Designing a minibinder against an SMI1/KNR4 family protein from Actinomycetes

The target is an SMI1/KNR4 family protein from Actinomycetes.

Target sequence: MNAFTRDGFVAWMERLAHLPWPMTLDAFTDLAPELGWHFTGYQYSFTADFAAGTRKVVVIDNEAGDVHTISFVLAKPSLEGVELLTELNDFFSSYVAAASETWGPPIRTVQGRNPVAAWTLPQACITEITRSEEKIHAKFLTPQGARFY
Starting binder sequence: RPRSLGDILRARLRARFPDASPEEVDELAAVLTDPEVAYIRANADVDGADSLRELARELFDALTDAFLDGDPDDLDDVLSEFARRYIAIRER

Co-folded model of the target and the binder:
């Protein structure tokens, strides 16, 4: 399993939540090397060095040019099959527990085939995690994105 | 330097729908990329308002998956599907 630890997940969400929002995409790009993130040269994507390894990251701005969403994969299994979903469910539960211990009860949950959980973070940011059949990914919403969540 | 998603979408929509007016292209791009614009459209008391919010969420997820999984060529397919579904919602 190529996955964030529960502490790594929380630490990165906290780090993002404490950035000086609002930031334009250009301002974020200038800051990105301090995070260990680098523009790929293509569209709106970056590579980010996490303790769990390097990942592609998507950074999306609004019509005003302010970043509102940052997305990346938290967990992707290295093996296929039935154990795949069991491992993903275990990681998802671990992330939910860590997030809830840190930020309080989730503000939104969805049960079922593709469960979702979301929390309010400092500066009124939001983190939403989703477990699909293939991976767990995070959407980090800046105050500009979170305002319409 | 990275490019704004809105600028990318405008360029792709103009290329894909050359007969669309500049106003139609701008509206579609703004709805797709700006949560405030999507929210305003959802609260404009029109048929399909909840469907528009859900469509915008689905498209953000689809765009994210295209870039996270490393196949940006899917962008044109995503844009074509969103434009079709958006028009269907607007015309209800």
């Amino acid at each position: 399993m190529n996955a964030f630890t529960r502490d790594g997940f929380v630490a990165w969400m906290e780090r993002l939540a404490h950035l000086p929002w609002p930031m334009t995409l250009d301002a974020f790009t200038d800051l990105a090397p301090e995070l260990g993130w680098h523009f790929t040269g293509y569209q709106y994507s970056f590579t980010a060095d996490f303790a769990a390894g390097t990942r592609k990251v998507v950074v999306i701005d609004n019509e005003a040019g302010d970043v509102h969403t940052i997305s990346f994969v938290l967990a992707k299994p290295s093996l296929e099959g039935v154990e795949l979903l069991t491992e993903l469910n275990d990681f998802f539960s671990s992330y939910v527990a860590a997030a809830s211990e840190t930020w309080g009860p989730p503000i939104r949950t969805v049960q079922g085939r593709n469960p979702v959980a979301a929390w309010t973070l400092p500066q009124a940011c939001i983190t939403e995690i989703t477990r699909s059949e293939e991976k767990i990914h995070a959407k980090f919403l800046t105050p500009q994105g979170a305002r319409f969540y | 330097r990275p490019r704004s998603l809105g600028d990318i979408l405008r360029a792709r929509l103009r290329a894909r729908f050359p007969d669309a007016s500049p106003e139609e292209v701008d509206e579609l791009a703004a709805v797709l990329t700006d949560p405030e614009v999507a929210y305003i459209r959802a609260n404009a008391d029109v048929d399909g308002a909840d469907s528009l919010r859900e469509l915008a969420r689905e498209l953000f997820d689809a765009l994210t998956d295209a870039f996270l999984d490393g196949d940006p060529d899917d962008l044109d397919d995503v844009l074509s599907e969103f434009a079709r579904r958006y028009i269907a919602i607007r015309e209800r």

Every structure here is a model, and the designs are ranked by computed interface scores, not by binding measured at the bench.

1. The first mutant carried R1->L/F60->Y/P72->V. In the starting design, R1, in the binder's opening loop, formed salt bridges with the target's D26 and D30, hydrogen-bonded to the backbone of D26 and packed against T29. F60, in helix 4, lay against the target's H68, and P72, in helix 5, against Y42. This mutant was a poorer predicted binder, so the starting design remained the working design. L1 had no lasting contact with the target, Y60 still packed against H68, and V72 only grazed Y42. Hydrogen bonds from the binder's R3 and S4 also disappeared. A likely contributor is that leucine has no charge to offer two acidic residues, though the three replacements were not separated.

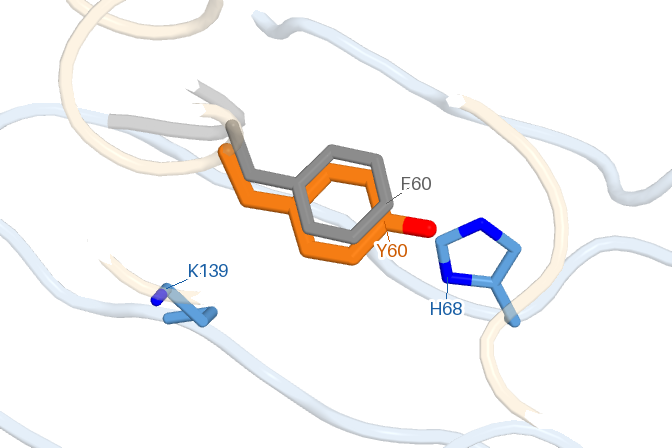
Close-up of F60->Y near the target's H68 and K139, with the old side chain in gray, the new one in orange and the target's residues in blue. Only one of the repeated predictions is pictured each time, with dashes for its possible hydrogen bonds; the description keeps to bonds found in a majority of the models.

2. The next mutant, P2->I/R3->E, changed two neighbors in the same opening loop. P2 packed against the target's L25, T29 and F39, while R3 paired backbone to backbone with Q43. The modelled interface deteriorated, and neither replacement was kept. I2 touched the same three residues as the proline had. E3 still hydrogen-bonded to Q43, but the backbone pairing was gone, as was the hydrogen bond between the binder's S4 and the target's D61. The lost hydrogen bonds may explain the drop.

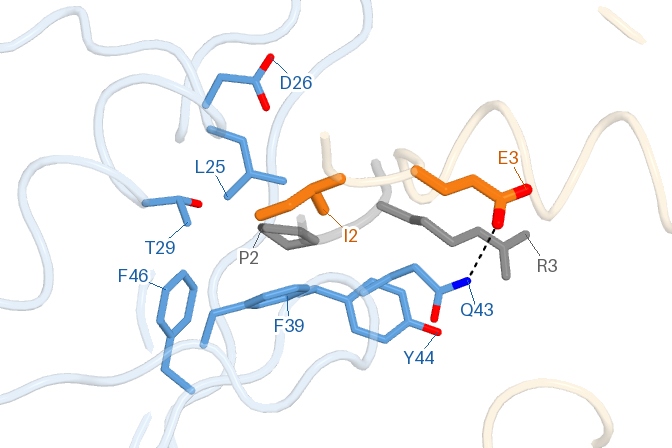
Close-up of P2->I and R3->E beside the target's L25, D26, T29, F39, Q43, Y44 and F46.

3. Then came L5->F/P35->A. L5, at the start of helix 1, packed against the target's Y44 and I60. P35, in helix 3, packed against H68 and F148. This mutant was expected to be a much weaker binder, and the working design stood. F5 kept both of its neighbors and even gained a backbone hydrogen bond to the target's D61. A35, however, had no steady contact, and nearby the binder's D34 let go of N62 and its Y39 let go of F148. Alanine is probably too small to fill the proline's place, although the pair was tested only together.

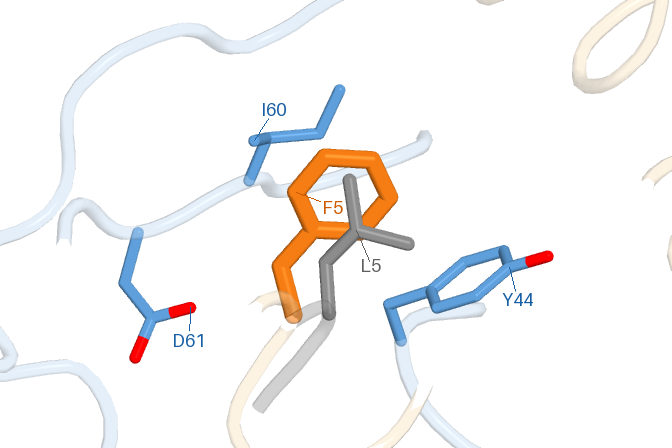
Close-up of L5->F near the target's Y44, I60 and D61.

4. P35 changed in the following mutant too, this time as P35->V/R57->H. The proline's partners were still the target's H68 and F148. R57, in helix 4, sat close to the target's R108, two positive charges near each other. The result was a far poorer predicted binder, and the starting design stayed in place. The model did not settle on a dependable placement for either new side chain, so there are no contacts to explain the fall or to divide the blame.

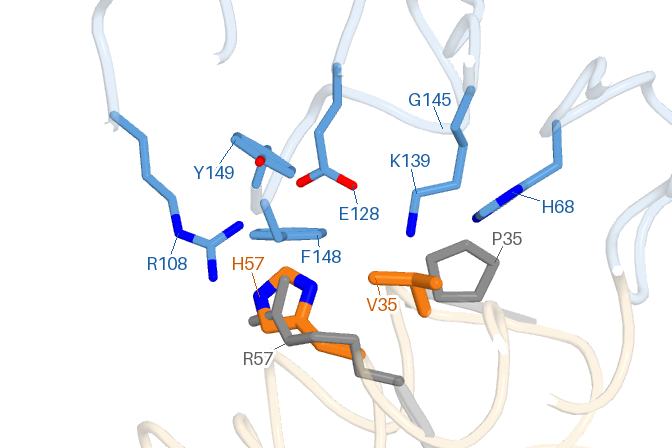
Close-up of P35->V and R57->H near the target's H68, R108, E128, K139, G145, F148 and Y149.

5. Next, F60->K/D69->A altered two positions in helix 4. F60 packed against the target's H68, and D69 formed salt bridges with K76 and K135. The modelled interface deteriorated severely, and the working design was unchanged. Neither new residue could be placed with confidence. One inference is safe on charge alone: alanine cannot replace the aspartate's attraction to two lysines. How much of the loss belongs to K60 remains open.

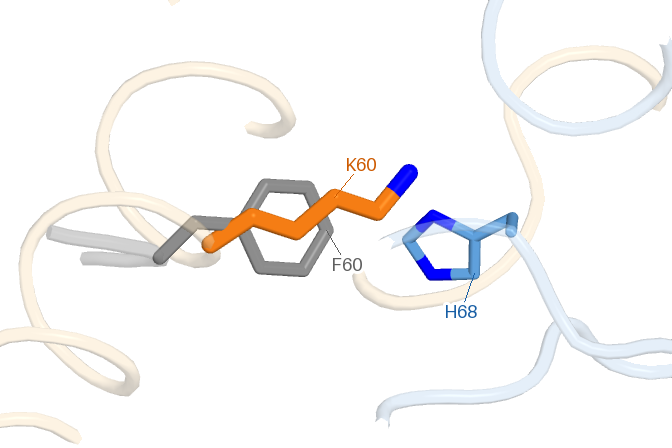
Close-up of F60->K near the target's H68.

6. In D34->V/Y39->W, the first residue sits in the loop before helix 3 and the second within that helix. D34 packed against the target's N62 and E63 and used its side chain to hydrogen-bond to the backbone of E63. Y39 packed against F148. This mutant was expected to bind far more weakly, so D34 and Y39 stayed. Its interface was not modelled reliably enough to read new contacts. Valine has no polar group with which to remake the aspartate's hydrogen bond, which may be part of the story; the effect of W39 cannot be isolated.

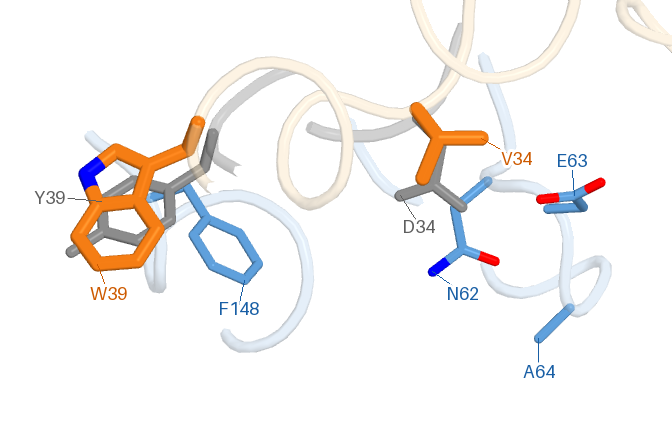
Close-up of D34->V and Y39->W near the target's N62, E63, A64 and F148.

7. The opening loop returned in P2->E/R3->E/F17->G. P2 still lay on L25, T29 and F39 of the target, R3 still paired with Q43 through its backbone, and F17, in a loop farther along, had no steady contact. This was a far poorer predicted binder, and all three replacements were dropped. The new side chains had no trustworthy placement. A plausible reason is that E2 brings a charge to a spot lined by the greasy L25 and F39, but the combination does not prove it.

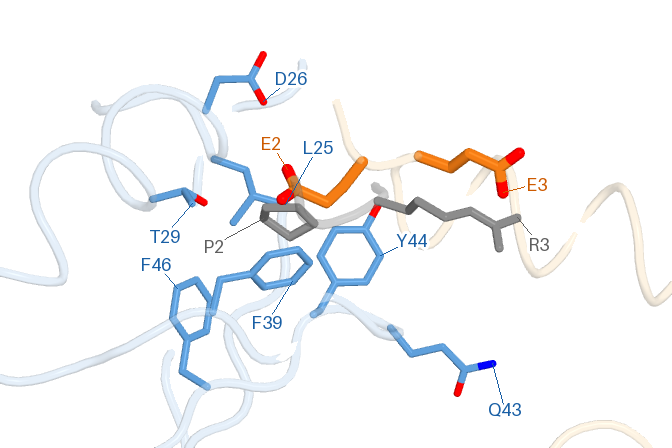
Close-up of P2->E and R3->E beside the target's L25, D26, T29, F39, Q43, Y44 and F46.

8. The next mutant was R3->E/I8->F/L59->G. R3 had its backbone pairing with Q43, I8, in helix 1, packed against Q43 and Y44, and L59, in helix 4, had no steady contact with the target. This one was a better predicted binder, and all three replacements were carried forward. The backbones of E3 and S4 now hydrogen-bonded to the target's Y44, while S4 lost its bond to D61. F8 packed against Y44 alone, and G59 still touched nothing steadily. An aromatic ring at position 8 may suit the tyrosine, but the gain belongs to the three replacements together.

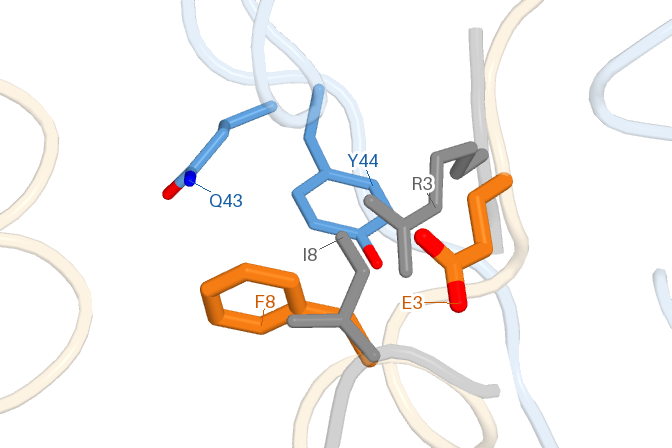
Close-up of R3->E and I8->F beside the target's Q43 and Y44.

9. From that new working design, a single replacement followed: E23->A, in helix 2. E23 had no steady contact with the target. Predicted binding was essentially unchanged, and E23 was retained. A23 made no steady contact either, which fits a position that takes little direct part in the interface.

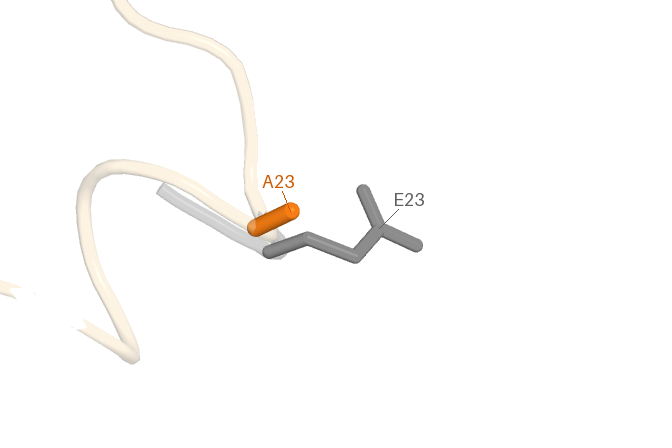
Close-up of E23->A, where no target residue is close enough to be drawn.

10. Another single replacement, L5->Q, returned to the start of helix 1. In the working design L5 packed against the target's Y44 and I60, and its backbone hydrogen-bonded to D61. The mutant was expected to bind about as well as its parent, so L5 stayed. Q5 kept every one of those contacts. Exchanging a greasy side chain for a polar one of similar size apparently cost little here.

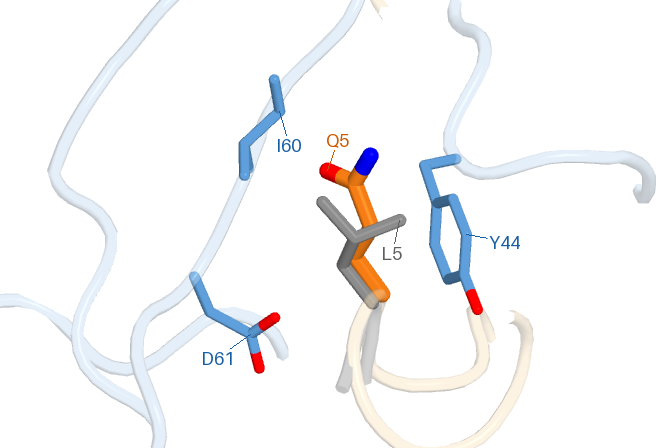
Close-up of L5->Q near the target's Y44, I60 and D61.

11. P2->I was then tried alone, with E3, F8 and G59 already in place. P2 packed against the target's L25, T29 and F39. The modelled interface improved, and I2 joined the working design. The isoleucine kept those three neighbors, added packing against Y44 and formed a backbone hydrogen bond to D26. Its greasy side chain probably suits L25 and F39. The same replacement had been part of a poorer mutant earlier, so its benefit may depend on the surrounding sequence.

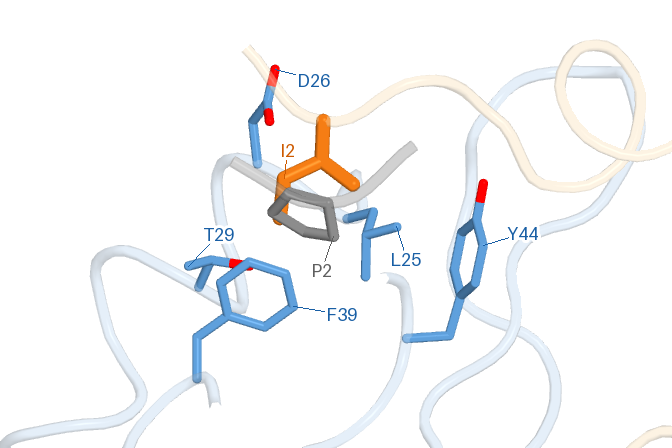
Close-up of P2->I beside the target's L25, D26, T29, F39 and Y44.

12. G6->N/G70->E replaced two glycines. G6, in helix 1, only brushed the target's E63, and G70, in a loop after helix 4, only brushed K56. The mutant was a far poorer predicted binder, and both glycines were kept. On paper it had gained contacts: N6 hydrogen-bonded to E63, and E70 packed against K56 and formed a salt bridge with it. Yet the binder's A30 lost its packing on E63, F67 lost I60, and D34 came close to E63, negative beside negative. That repulsion may have outweighed the gains.

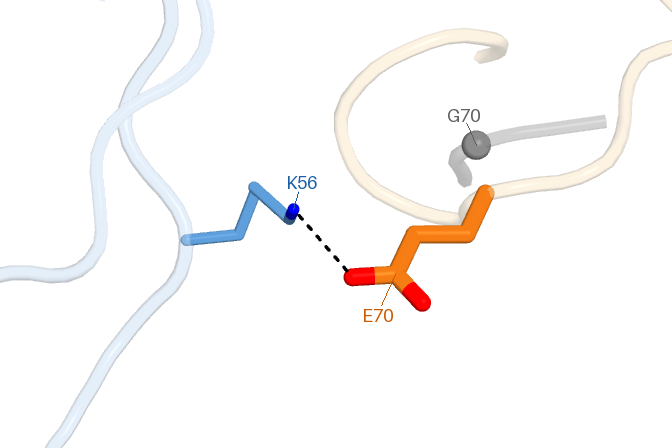
Close-up of G70->E near the target's K56.

13. D34->E/E36->F/F60->R touched three contact positions at once. D34 packed against the target's N62 and E63 and hydrogen-bonded to the backbone of E63. E36, in helix 3, packed against F148, and F60 now lay against I60, H68 and T69. The modelled interface deteriorated sharply, leaving the working design as it was. E34 barely met N62, F36 had no lasting contact, and R60 kept only H68. The binder's A30 and P35 also lost packing, and T33 exchanged its backbone hydrogen bond to H68 for one to E63. A charged arginine is probably a poor stand-in for phenylalanine beside I60, but no single replacement can be blamed.

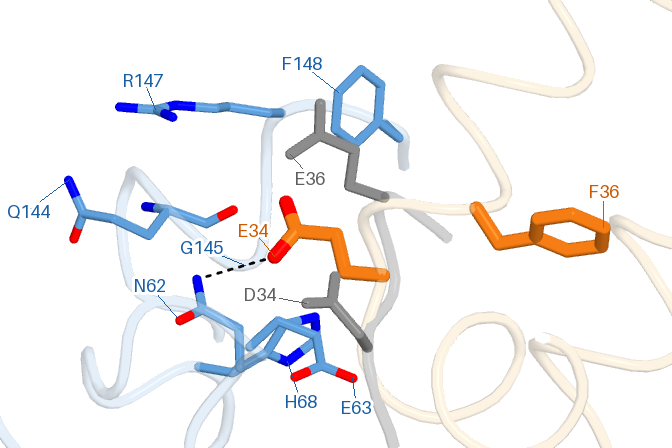
Close-up of D34->E and E36->F near the target's N62, E63, H68, Q144, G145, R147 and F148.

14. Next came R1->E/P35->L/E36->R. R1 packed against the target's D26 and formed a salt bridge with D30; P35 packed against H68 and F148, and E36 against F148. This mutant was expected to be a much weaker binder, and nothing was carried over. E1 sat near D26 with the same charge, L35 hardly met F148, and R36 held no steady contact. Hydrogen bonds from the binder's T33 and D34 were lost as well. Reversing the charge at position 1 likely hurt, with the share of the other two unknown.

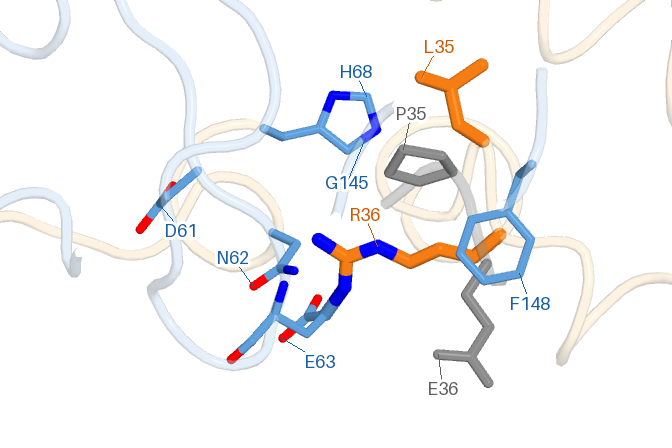
Close-up of P35->L and E36->R near the target's D61, N62, E63, H68, G145 and F148.

15. T33->A/V46->P paired a contact position with a distant one. T33, in helix 2, hydrogen-bonded to the target's H68 through its backbone, and V46, in a loop, had no steady contact. The mutant was a better predicted binder, and both replacements entered the working design. A33 kept the hydrogen bond, as can happen when the backbone makes it, and P46 still touched nothing steadily. The contacts do not explain the improvement, nor which replacement produced it.

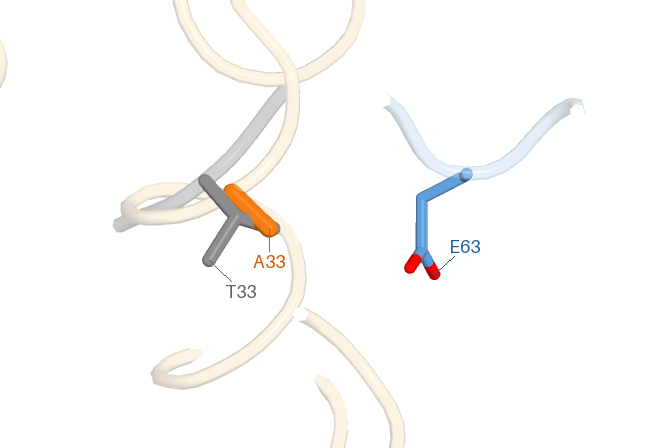
Close-up of T33->A near the target's E63.

16. G6->K put a single long, positively charged side chain on helix 1, where G6 had only brushed the target's E63. The modelled interface deteriorated greatly, and G6 stayed. K6 did form a salt bridge with E63, and F8 regained packing on Q43. But I2 lost its backbone hydrogen bond to D26 and its packing on T29, while the backbone of L5 exchanged D61 for Y44. The bulk of lysine may have disturbed the neighboring opening loop, at a cost greater than one salt bridge could repay.

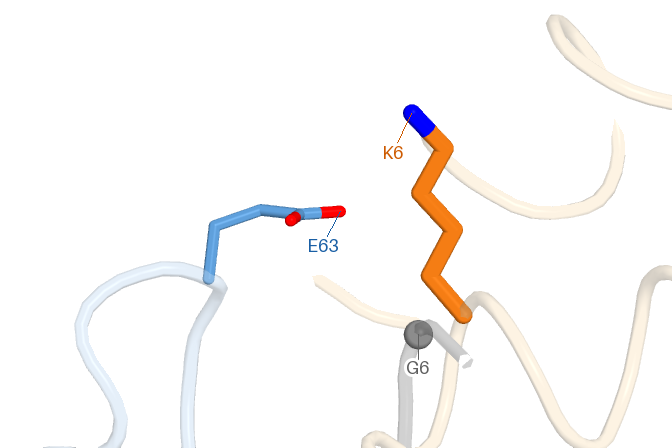
Close-up of G6->K near the target's E63.

The best design overall was therefore the one carrying P2->I, R3->E, I8->F, T33->A, V46->P and L59->G, a far better predicted binder than the starting design.

Final binder sequence: RIESLGDFLRARLRARFPDASPEEVDELAAVLADPEVAYIRANADPDGADSLRELAREGFDALTDAFLDGDPDDLDDVLSEFARRYIAIRER

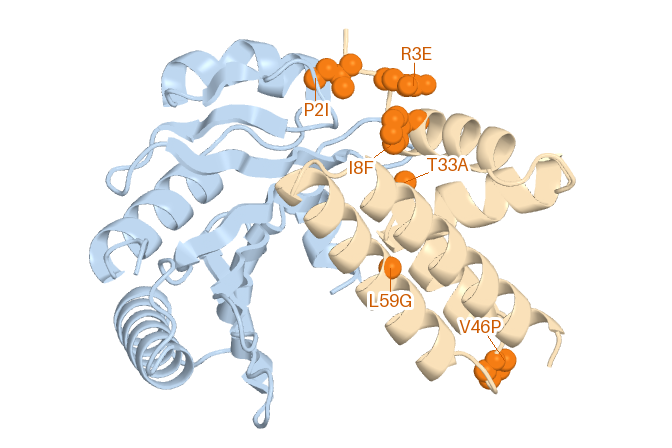
The whole final complex, with the target in pale blue, the binder in pale orange and the side chains that differ from the start shown as orange spheres.

What, then, does this target seem to want? At the binder's opening loop, the predictions favor a greasy side chain at position 2, against L25, T29 and F39; isoleucine helped once E3, F8 and G59 were present. They also favor keeping arginine at position 1, facing the acidic D26 and D30. Both its neutral and its acidic replacements fell in poorer mutants, though always in company. Glutamate at position 3 appeared in both better and poorer mutants, so its value depends on context.

On helix 1, phenylalanine at position 8 is a reasonable partner for Y44, while position 5 tolerated glutamine. Position 6 is best left as glycine: lysine alone was costly, and asparagine failed alongside another change. A new contact with E63 is not enough if neighboring contacts slip.

Around the target's H68 and F148, the predictions favor P35, with E36 and Y39 beside it, and an aromatic residue at position 60. Alanine, valine and leucine at 35 all belonged to much poorer mutants, as did lysine and arginine at 60, but never alone. D34 is worth keeping for its hydrogen bond to the backbone of E63; even glutamate, which has the same charge, did not reproduce it.

Finally, the binder's D61 and D65 form salt bridges with the target's K139 and K135 in the final model. Neither was varied, so keeping acids there is sensible but untested. The broader caution is to avoid placing like charges together, and to judge a replacement by the contacts it disturbs as well as those it adds.